# Notebook: a nanobody against a PqqD family protein

## The target and its site

The target is a PqqD family protein from the bacterium Runella; the sequence shown may be one domain of it. PqqD proteins are best known for carrying the precursor peptide of the cofactor PQQ.

Target sequence: MDISPTQKFKLSSNQVSSSLDNETIILNHDAGVYYGLDEVGTLVWEQLQQNPATVEELTKVIVEEFDIDESTCENDIKALLKELMDEKLVEPVY

The binder is a nanobody, numbered straight along its chain.

Starting design: QVQLVESGGGLVQAGGSLRLSCAASGRTDSIYSMGWFRQAQGKEREFVATIAWNRRLRYYTNSVKGRFTISRDDATNTVYLQMNSLKPEDTAIYYCAASESEDTDGITDDTEYDYWGQGTQVTVSS

Computed backbone of the complex, before any changes:
């Protein structure tokens, strides 16, 4: 997936989440599946709960909190967003 | 060719905990996702928990909500299932499975998994 630098993403309205011990549990209303996010994924999710954000904005937040190489972090966030969109938990904003 | 070996099953009382392990060996560089399925006697095999190898999102069946945690160790190609607050309904043979598909569309569907372990019995007594 090729993501534009200006593309913002937001949380879908079709989900409920809660955080436990730096991890997030997400329930999709339409699926009999619930999801877990690790510490890094949780921070991404929490940023999106506050405001829609671009990959670059999310990357900056993550690299300030975790000791992760910026290029690696950007790729991880892109992959996570793609997975979340496939599950209809996140959607692009226009 | 990939071989999967489960361990950690056994007998436990309700409310107890077990940790299952699944070690993958062979051509593990082709594996994209791994996870756990279970089959109780007389029932169809069902999805329990799965994870893609390079992804941070974990998938769980509703009935284990908040009780089970899947994790992985990339250095050893091993996936774990931490099972807490066990109930008699969790009694089943637990199978480790692995898939070469890079697409997450089938990550909870047992028909999309290419490799299977022999299974490990988990029995939860009341």

Structures and outcomes alike are computed: every verdict on binding is a prediction from a modeled interface, not a measurement.

The site has two sides. One is a strand, V33 to L37, whose backbone pairs with the binder's R58, Y60 and N62. The other is helical, with acidic D76, E83, D86 and E87 around the nonpolar A79 and L80. In the starting model, the binder's CDR2 lies across both: R56 forms salt bridges with the target's D38 and D76, L57 packs between strand and helix, and Y59 packs on V33, Y35 and E87. CDR3 adds T104, against E83.

## CDR3 and the middle of CDR2

The first mutant carries T104S, in CDR3. Given this substitution, it is expected to equal the best design so far in binding the target. T104 packs on the target's E83; S104 instead hydrogen-bonds to D86. Both side chains are small and carry a hydroxyl, which probably explains the even result. The starting design stays in place.

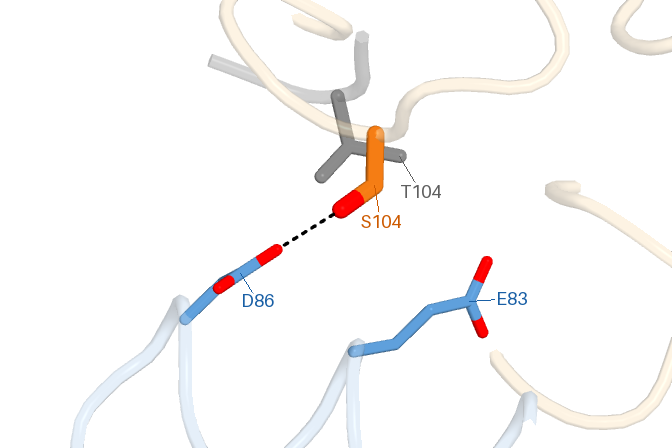
Close-up of T104S with the target's E83 and D86; the old side chain is gray, the new one orange and the target's residues blue. In every panel, a dashed line is a polar contact in that particular model; the description keeps to bonds found in a majority of the models.

The next mutant pairs R56N with Y59H, both in CDR2. If they go ahead, the best design so far is predicted to remain the better binder, by a wide margin. R56 had its salt bridges and packing on D38 and V40, and Y59 its packing on V33, Y35 and E87. The model places neither N56 nor H59 reliably against the target. The pair leaves open which substitution does the harm, and the starting design is kept.

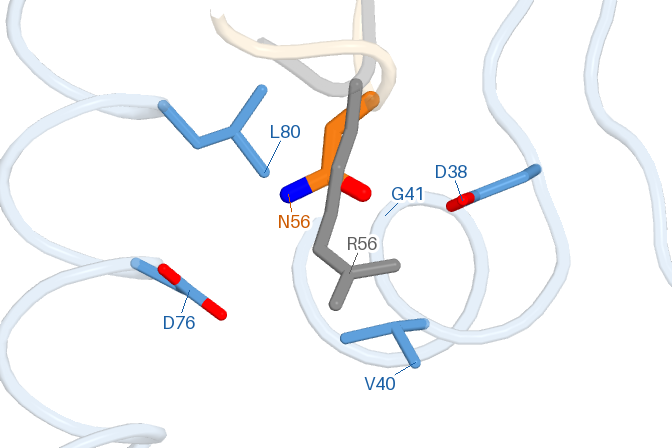
Close-up of R56N with the target's D38, V40, G41, D76 and L80.

R58E reverses a charge in CDR2. Checked in silico, it looks like a binder downgrade. The contacts listed for this residue do not explain why: E58 still pairs backbone to backbone with the target's G36 and packs on it, as R58 did. A likely reason is charge, since the target's acidic E23 lies nearby and would repel a glutamate. The starting design carries on.

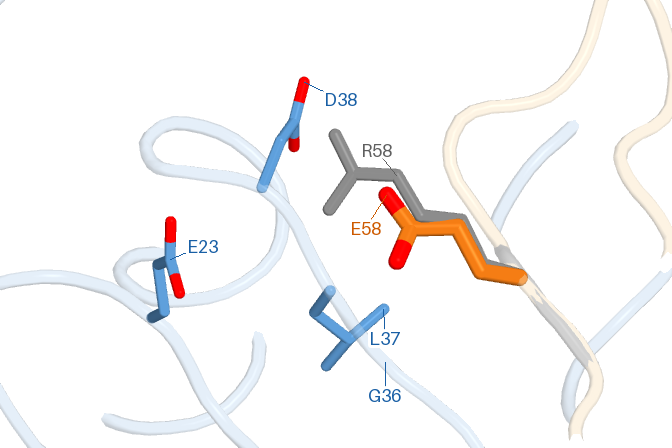
Close-up of R58E with the target's E23, G36, L37 and D38.

R56N now comes alone. Due to this substitution, the interaction is predicted to be undermined, though not as severely as with the earlier pair. N56 bonds to the target's D38 through both backbone and side chain, but it loses the salt bridges and the packing on V40. Asparagine is probably too short and polar to replace arginine's reach over that nonpolar residue. The starting design stands.

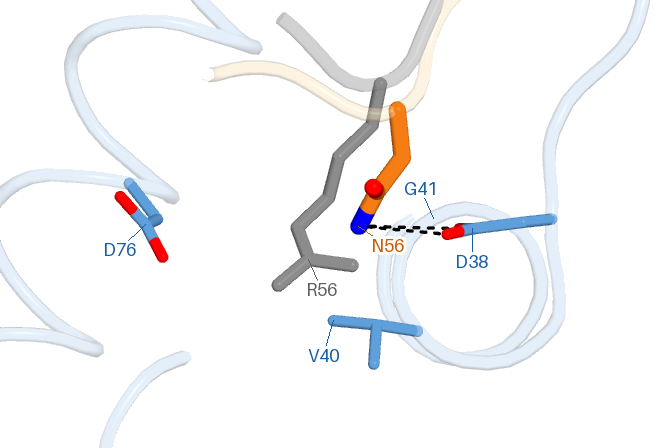
Close-up of R56N with the target's D38, V40, G41 and D76.

R56Y tries an aromatic ring at the same position. Given this substitution, the mutant is expected to equal the best design so far. Y56 gives up the contacts with the target's D38, but packs on V40, D76 and L80 and hydrogen-bonds to D76. Nonpolar packing plausibly compensates for the lost charge. Nearby, N62 also gains side-chain hydrogen bonds to the backbone of V33 and Y34. A tie changes nothing, so R56 stays.

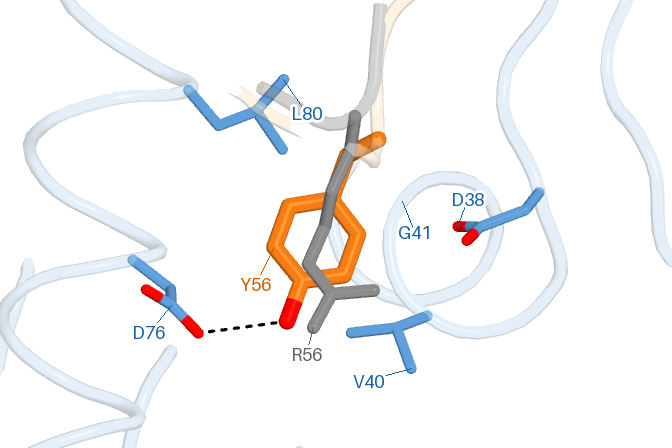
Close-up of R56Y with the target's D38, V40, G41, D76 and L80.

R56H puts a smaller, more polar ring there. If it goes ahead, the best design so far is predicted to be outperformed as a binder of the target. H56 loses the salt bridges but pairs with D38 through its backbone, hydrogen-bonds to it as well, and packs on D38, V40 and L80. Histidine's advantage may be that it serves the acid and the nonpolar residues at once. H56 is carried forward.

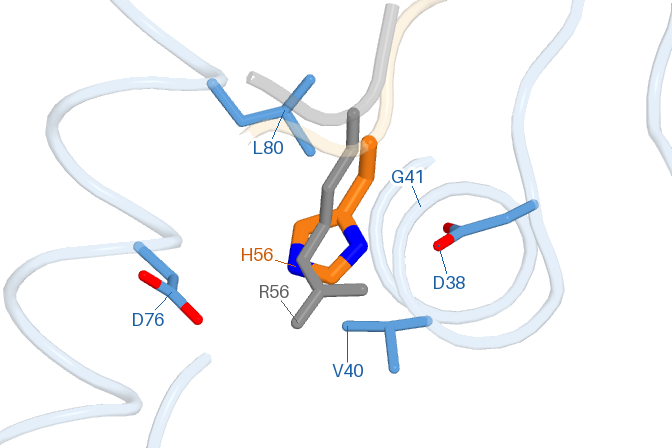
Close-up of R56H with the target's D38, V40, G41, D76 and L80.

## CDR2 between strand and helix

The next mutant combines N54S and L57I in CDR2 with T104L in CDR3. Checked in silico, the trio looks like a binder downgrade. S54 gains packing on the target's A79 and L80 and hydrogen bonds to E83, where N54 made only slight contact with D76. I57 gives up Y35 but reaches L80, and L104 still packs on E83. These contacts do not account for the loss, nor can it be assigned to one substitution. The design with H56 is retained.

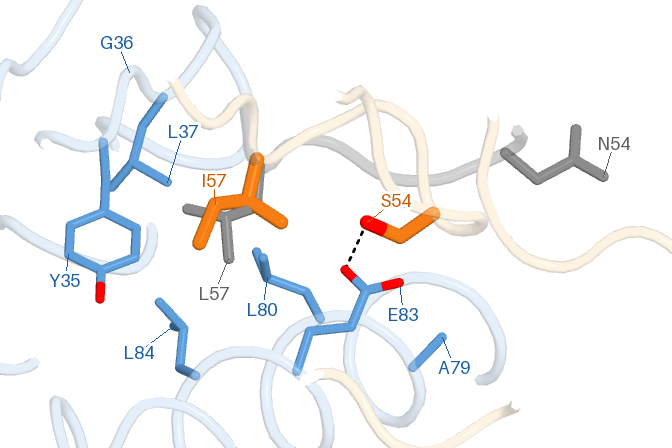
Close-up of L57I and N54S with the target's Y35, G36, L37, A79, L80, E83 and L84.

Another trio joins S33A in CDR1 to N54T and R58M in CDR2. Due to these substitutions, the interaction is predicted to be reinforced. Residue 33 has no steady target contact before or after. T54 now packs on the target's A79 and E83 and hydrogen-bonds to E83. M58 loses arginine's salt bridge with E23, keeps the backbone pairing with G36, and packs on G36 and L37. Methionine's nonpolar side chain probably suits L37, but the gain belongs to the trio. All three substitutions are carried forward.

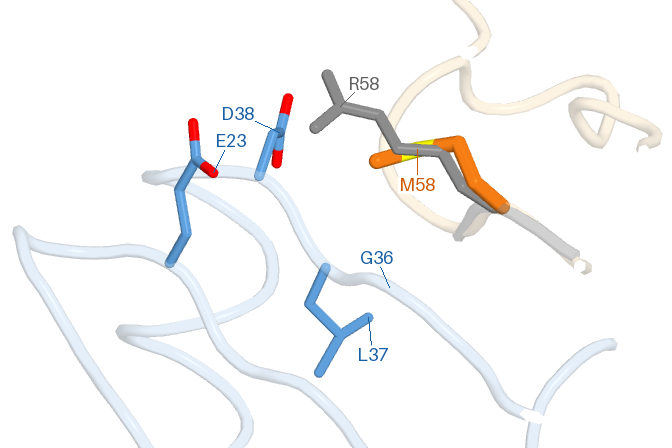
Close-up of R58M with the target's E23, G36, L37 and D38.

T54Y, T104V and T108I follow together. Given these substitutions, the mutant is expected to fall far short of the best design so far. Y54 packs on the target's A79 but loses E83. V104 loses all of T104's contacts with E83, D86 and E87, while I108 gains packing on V33. Removing two hydroxyls that bond to acidic residues probably costs more than the new packing returns, though the shares are unknown. The best design so far is unchanged.

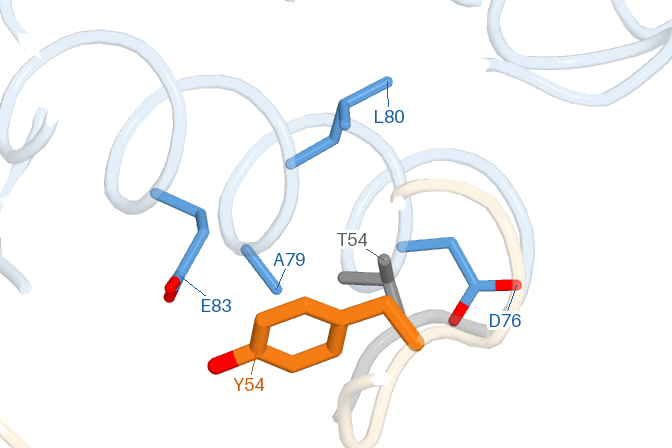
Close-up of T54Y with the target's D76, A79, L80 and E83.

The next mutant joins T54K to T104Y. If both go ahead, the best design so far is predicted to be much the better binder. K54 only grazes the target's D76, and Y104 only grazes E83, so both threonines' hydrogen bonds disappear. The binder's D103 also moves away from the target's D86, a relief of like charges that does not rescue the mutant. The blame cannot yet be divided, and both threonines stay.

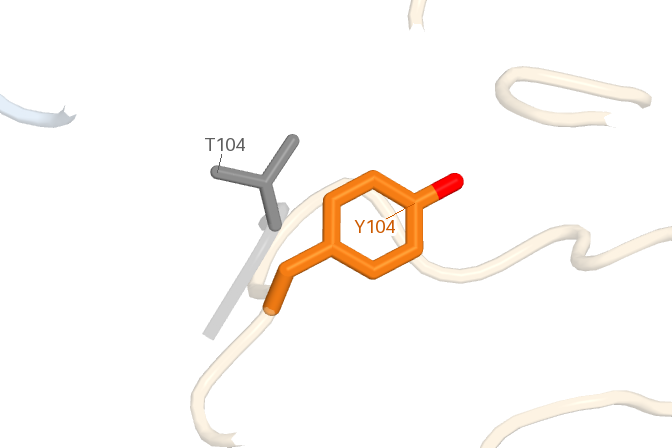
Close-up of T104Y, with the old binder laid onto the new pose and no target residue close enough to be drawn.

Y59H, D103Y and T108I are made together. Checked in silico, they look like a binder downgrade. H59 packs on the target's V33, Y35 and E87 and gains a hydrogen bond to E87, and I108 packs on V33. Y103, however, loses D103's salt bridge with K82, and T104 loses its packing on E83 and its hydrogen bond to D86. Losing the charge that answers K82 may contribute, but the trio cannot be separated. The best design so far remains.

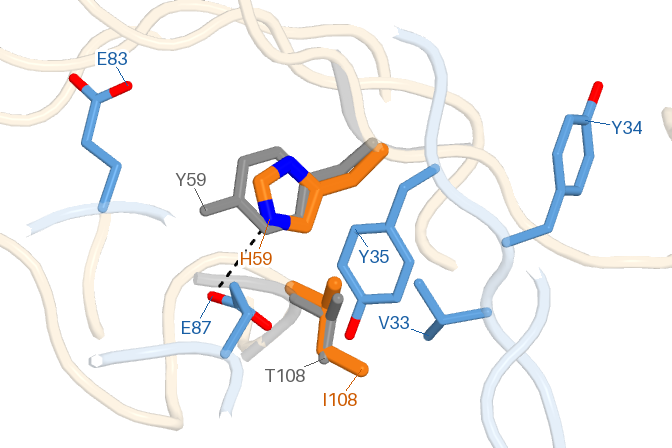
Close-up of Y59H and T108I with the target's V33, Y34, Y35, E83 and E87.

A33S and H56R restore two starting residues. Due to these substitutions, the interaction is predicted to be undermined. R56 regains salt bridges with the target's D38 and D76 and still packs on D38, V40 and L80; it lacks histidine's hydrogen bond to D38. Residue 33 again has no steady contact. The contacts alone would not foretell this loss, although it agrees with the earlier preference for histidine. A33 and H56 stay.

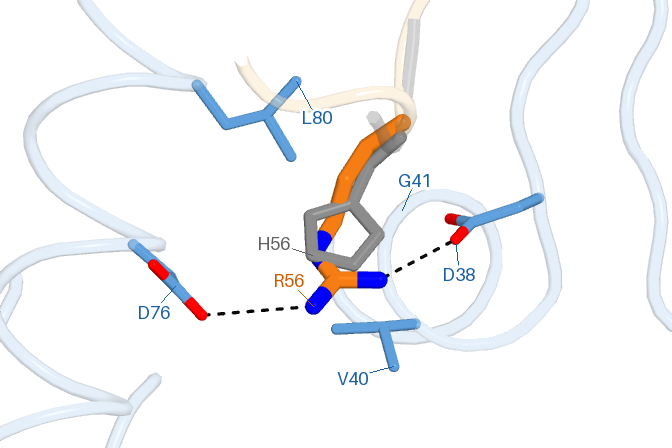
Close-up of H56R with the target's D38, V40, G41, D76 and L80.

## The tip of CDR2 and its neighbors

R55G in CDR2 is paired with D109E in CDR3. Given these substitutions, the mutant is expected to surpass the best design so far. Neither position has more than a slight contact with the target, before or after. The changes appear elsewhere: T54 gains a backbone hydrogen bond to E83, H56 one to D76, and Y59 one to E87, while T104 loses its bond to D86. Glycine's lack of a side chain may let its neighbors settle better, but the pair shares the credit. Both are carried forward.

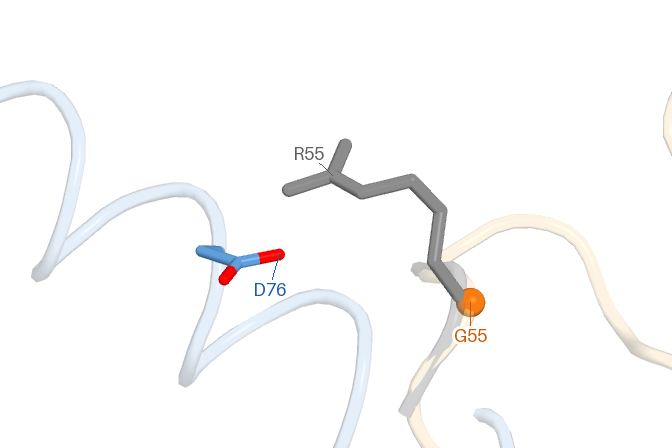
Close-up of R55G with the target's D76.

L57A, Y59F and T104F come as a set. If they go ahead, the best design so far is predicted to be far the better binder. A57 merely grazes residues that L57 packed on, including the target's L37 and E83. F59 keeps its packing on Y35 and E87 but loses the hydrogen bond to E87. F104 packs on E83 and D86. Alanine's small size probably leaves the space between strand and helix underfilled, though the set hides each share. The best design so far is kept.

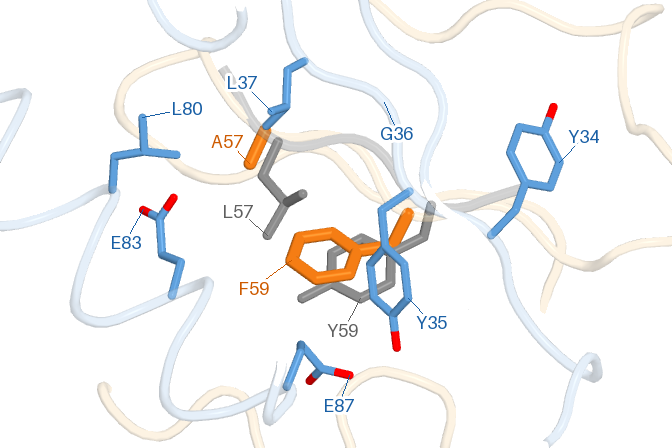
Close-up of L57A and Y59F with the target's Y34, Y35, G36, L37, L80, E83 and E87.

T54K is now made alone. Checked in silico, it looks like a severe binder downgrade. T54 packs on the target's A79, L80 and E83 and hydrogen-bonds to E83 through backbone and side chain; K54 only grazes D76 and A79. A long, charged side chain seems a poor fit beside A79 and L80, even with acids nearby. This confirms that lysine here is damaging by itself, and T54 remains.

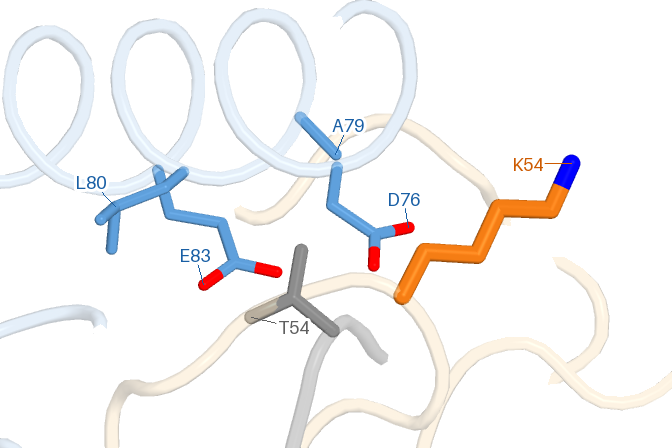
Close-up of T54K with the target's D76, A79, L80 and E83.

W53K changes the residue next door. Due to this substitution, the interaction is predicted to be reinforced. W53 packs on the target's A79 and makes a backbone hydrogen bond to E83; K53 drops the packing and keeps the bond. Elsewhere, E102 gains a backbone hydrogen bond to K82, and T104 packs on D86. Lysine's positive charge may suit this acidic helix better than a large nonpolar ring. K53 is carried forward.

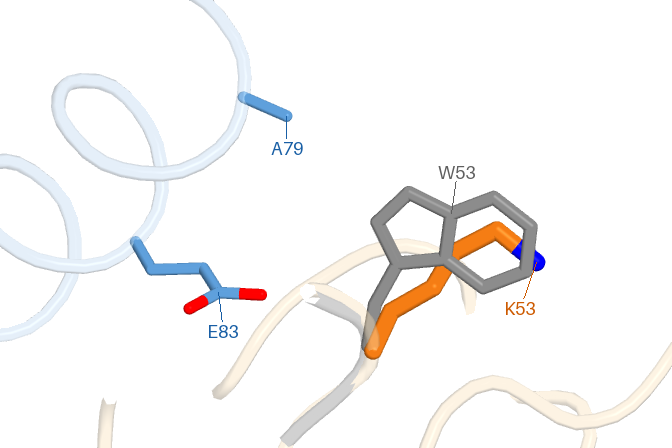
Close-up of W53K with the target's A79 and E83.

L57R and M58K place two positive charges side by side. Given these substitutions, the mutant is expected to fall far short of the best design so far. L57 packs on the target's Y35, L37, E83 and L84, and M58 on G36, L37 and D38; the model finds no dependable placement for either replacement. Charged side chains probably sit badly against the nonpolar L37, though the two effects are not separated. L57 and M58 stay.

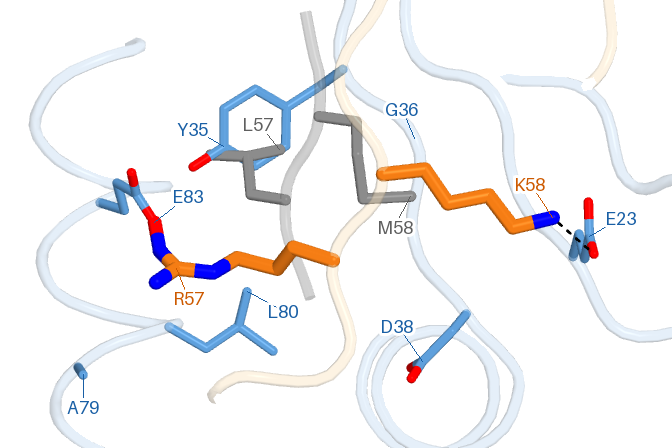
Close-up of L57R and M58K with the target's E23, Y35, G36, D38, A79, L80 and E83.

G55A adds a single methyl group. If it goes ahead, the best design so far is predicted to remain the better binder. Like G55, A55 only grazes the target's D38, so its own contacts explain little. The one listed loss is E102's backbone hydrogen bond to K82. Even a small side chain may disturb the loop here. G55 is kept.

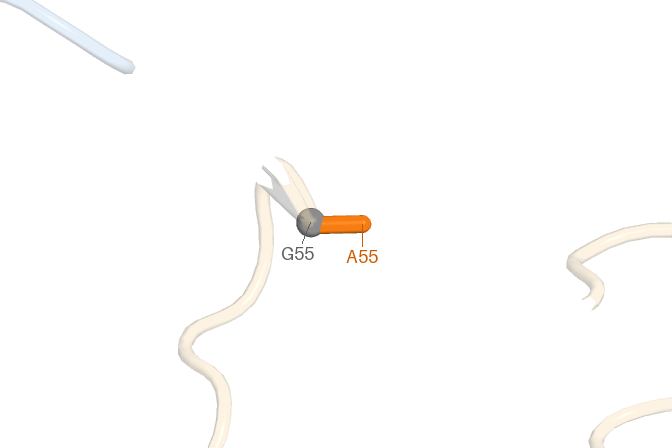
Close-up of G55A, with no target residue close enough to be drawn.

## The finished interface

The best design overall is the one reached with W53K. It differs from the start by S33A, W53K, N54T, R55G, R56H, R58M and D109E, and is predicted to bind far better than the starting design.

Final design: QVQLVESGGGLVQAGGSLRLSCAASGRTDSIYAMGWFRQAQGKEREFVATIAKTGHLMYYTNSVKGRFTISRDDATNTVYLQMNSLKPEDTAIYYCAASESEDTDGITEDTEYDYWGQGTQVTVSS

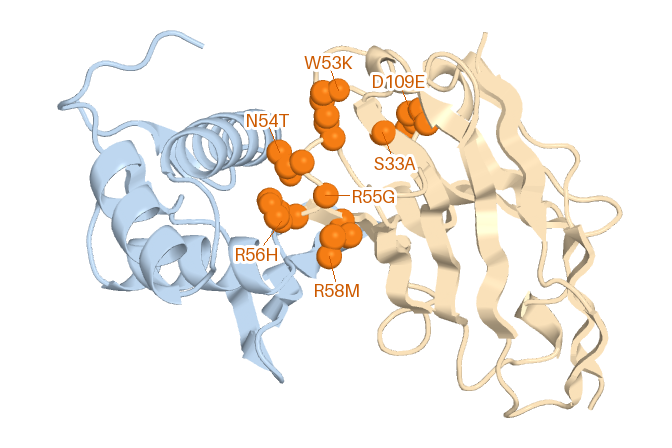
The whole final complex, with the target pale blue, the binder pale orange and the side chains that differ from the start as orange spheres.

## What this target wants from a binder

The predictions favor a CDR2 that bridges strand and helix. At 56, they prefer histidine, which meets the target's D38 while packing on V40 and L80; arginine and tyrosine come out level with each other, and asparagine falls behind. At 54, they favor threonine, small enough to pack near A79 and able to bond to E83. Lysine there is predicted to be very costly on its own, and tyrosine appears only in a losing combination.

Position 57 seems to want leucine between strand and helix: isoleucine, alanine and arginine all appear in losing mutants, though never alone. At 58, methionine belongs to a favorable trio, glutamate alone is unfavorable, and lysine fails alongside L57R. Tyrosine is the safe choice at 59, since histidine and phenylalanine appear only in losing combinations.

Near the acidic helix, lysine is favored at 53, but that does not extend to 54: charge helps only where the side chain also fits. At 55, glycine is preferred to alanine, and its gain over arginine came together with D109E. At 104, a small hydroxyl side chain is favored, with threonine and serine level; the larger or nonpolar replacements appear only in losing combinations. T108I also fails in company, despite its added packing on V33.

Y60 and N62 pair with the strand through their backbones. They were never varied, so keeping them is prudent rather than proven. Above all, the predictions warn against judging a substitution by its new contacts alone: several mutants gain some and are still expected to bind less well.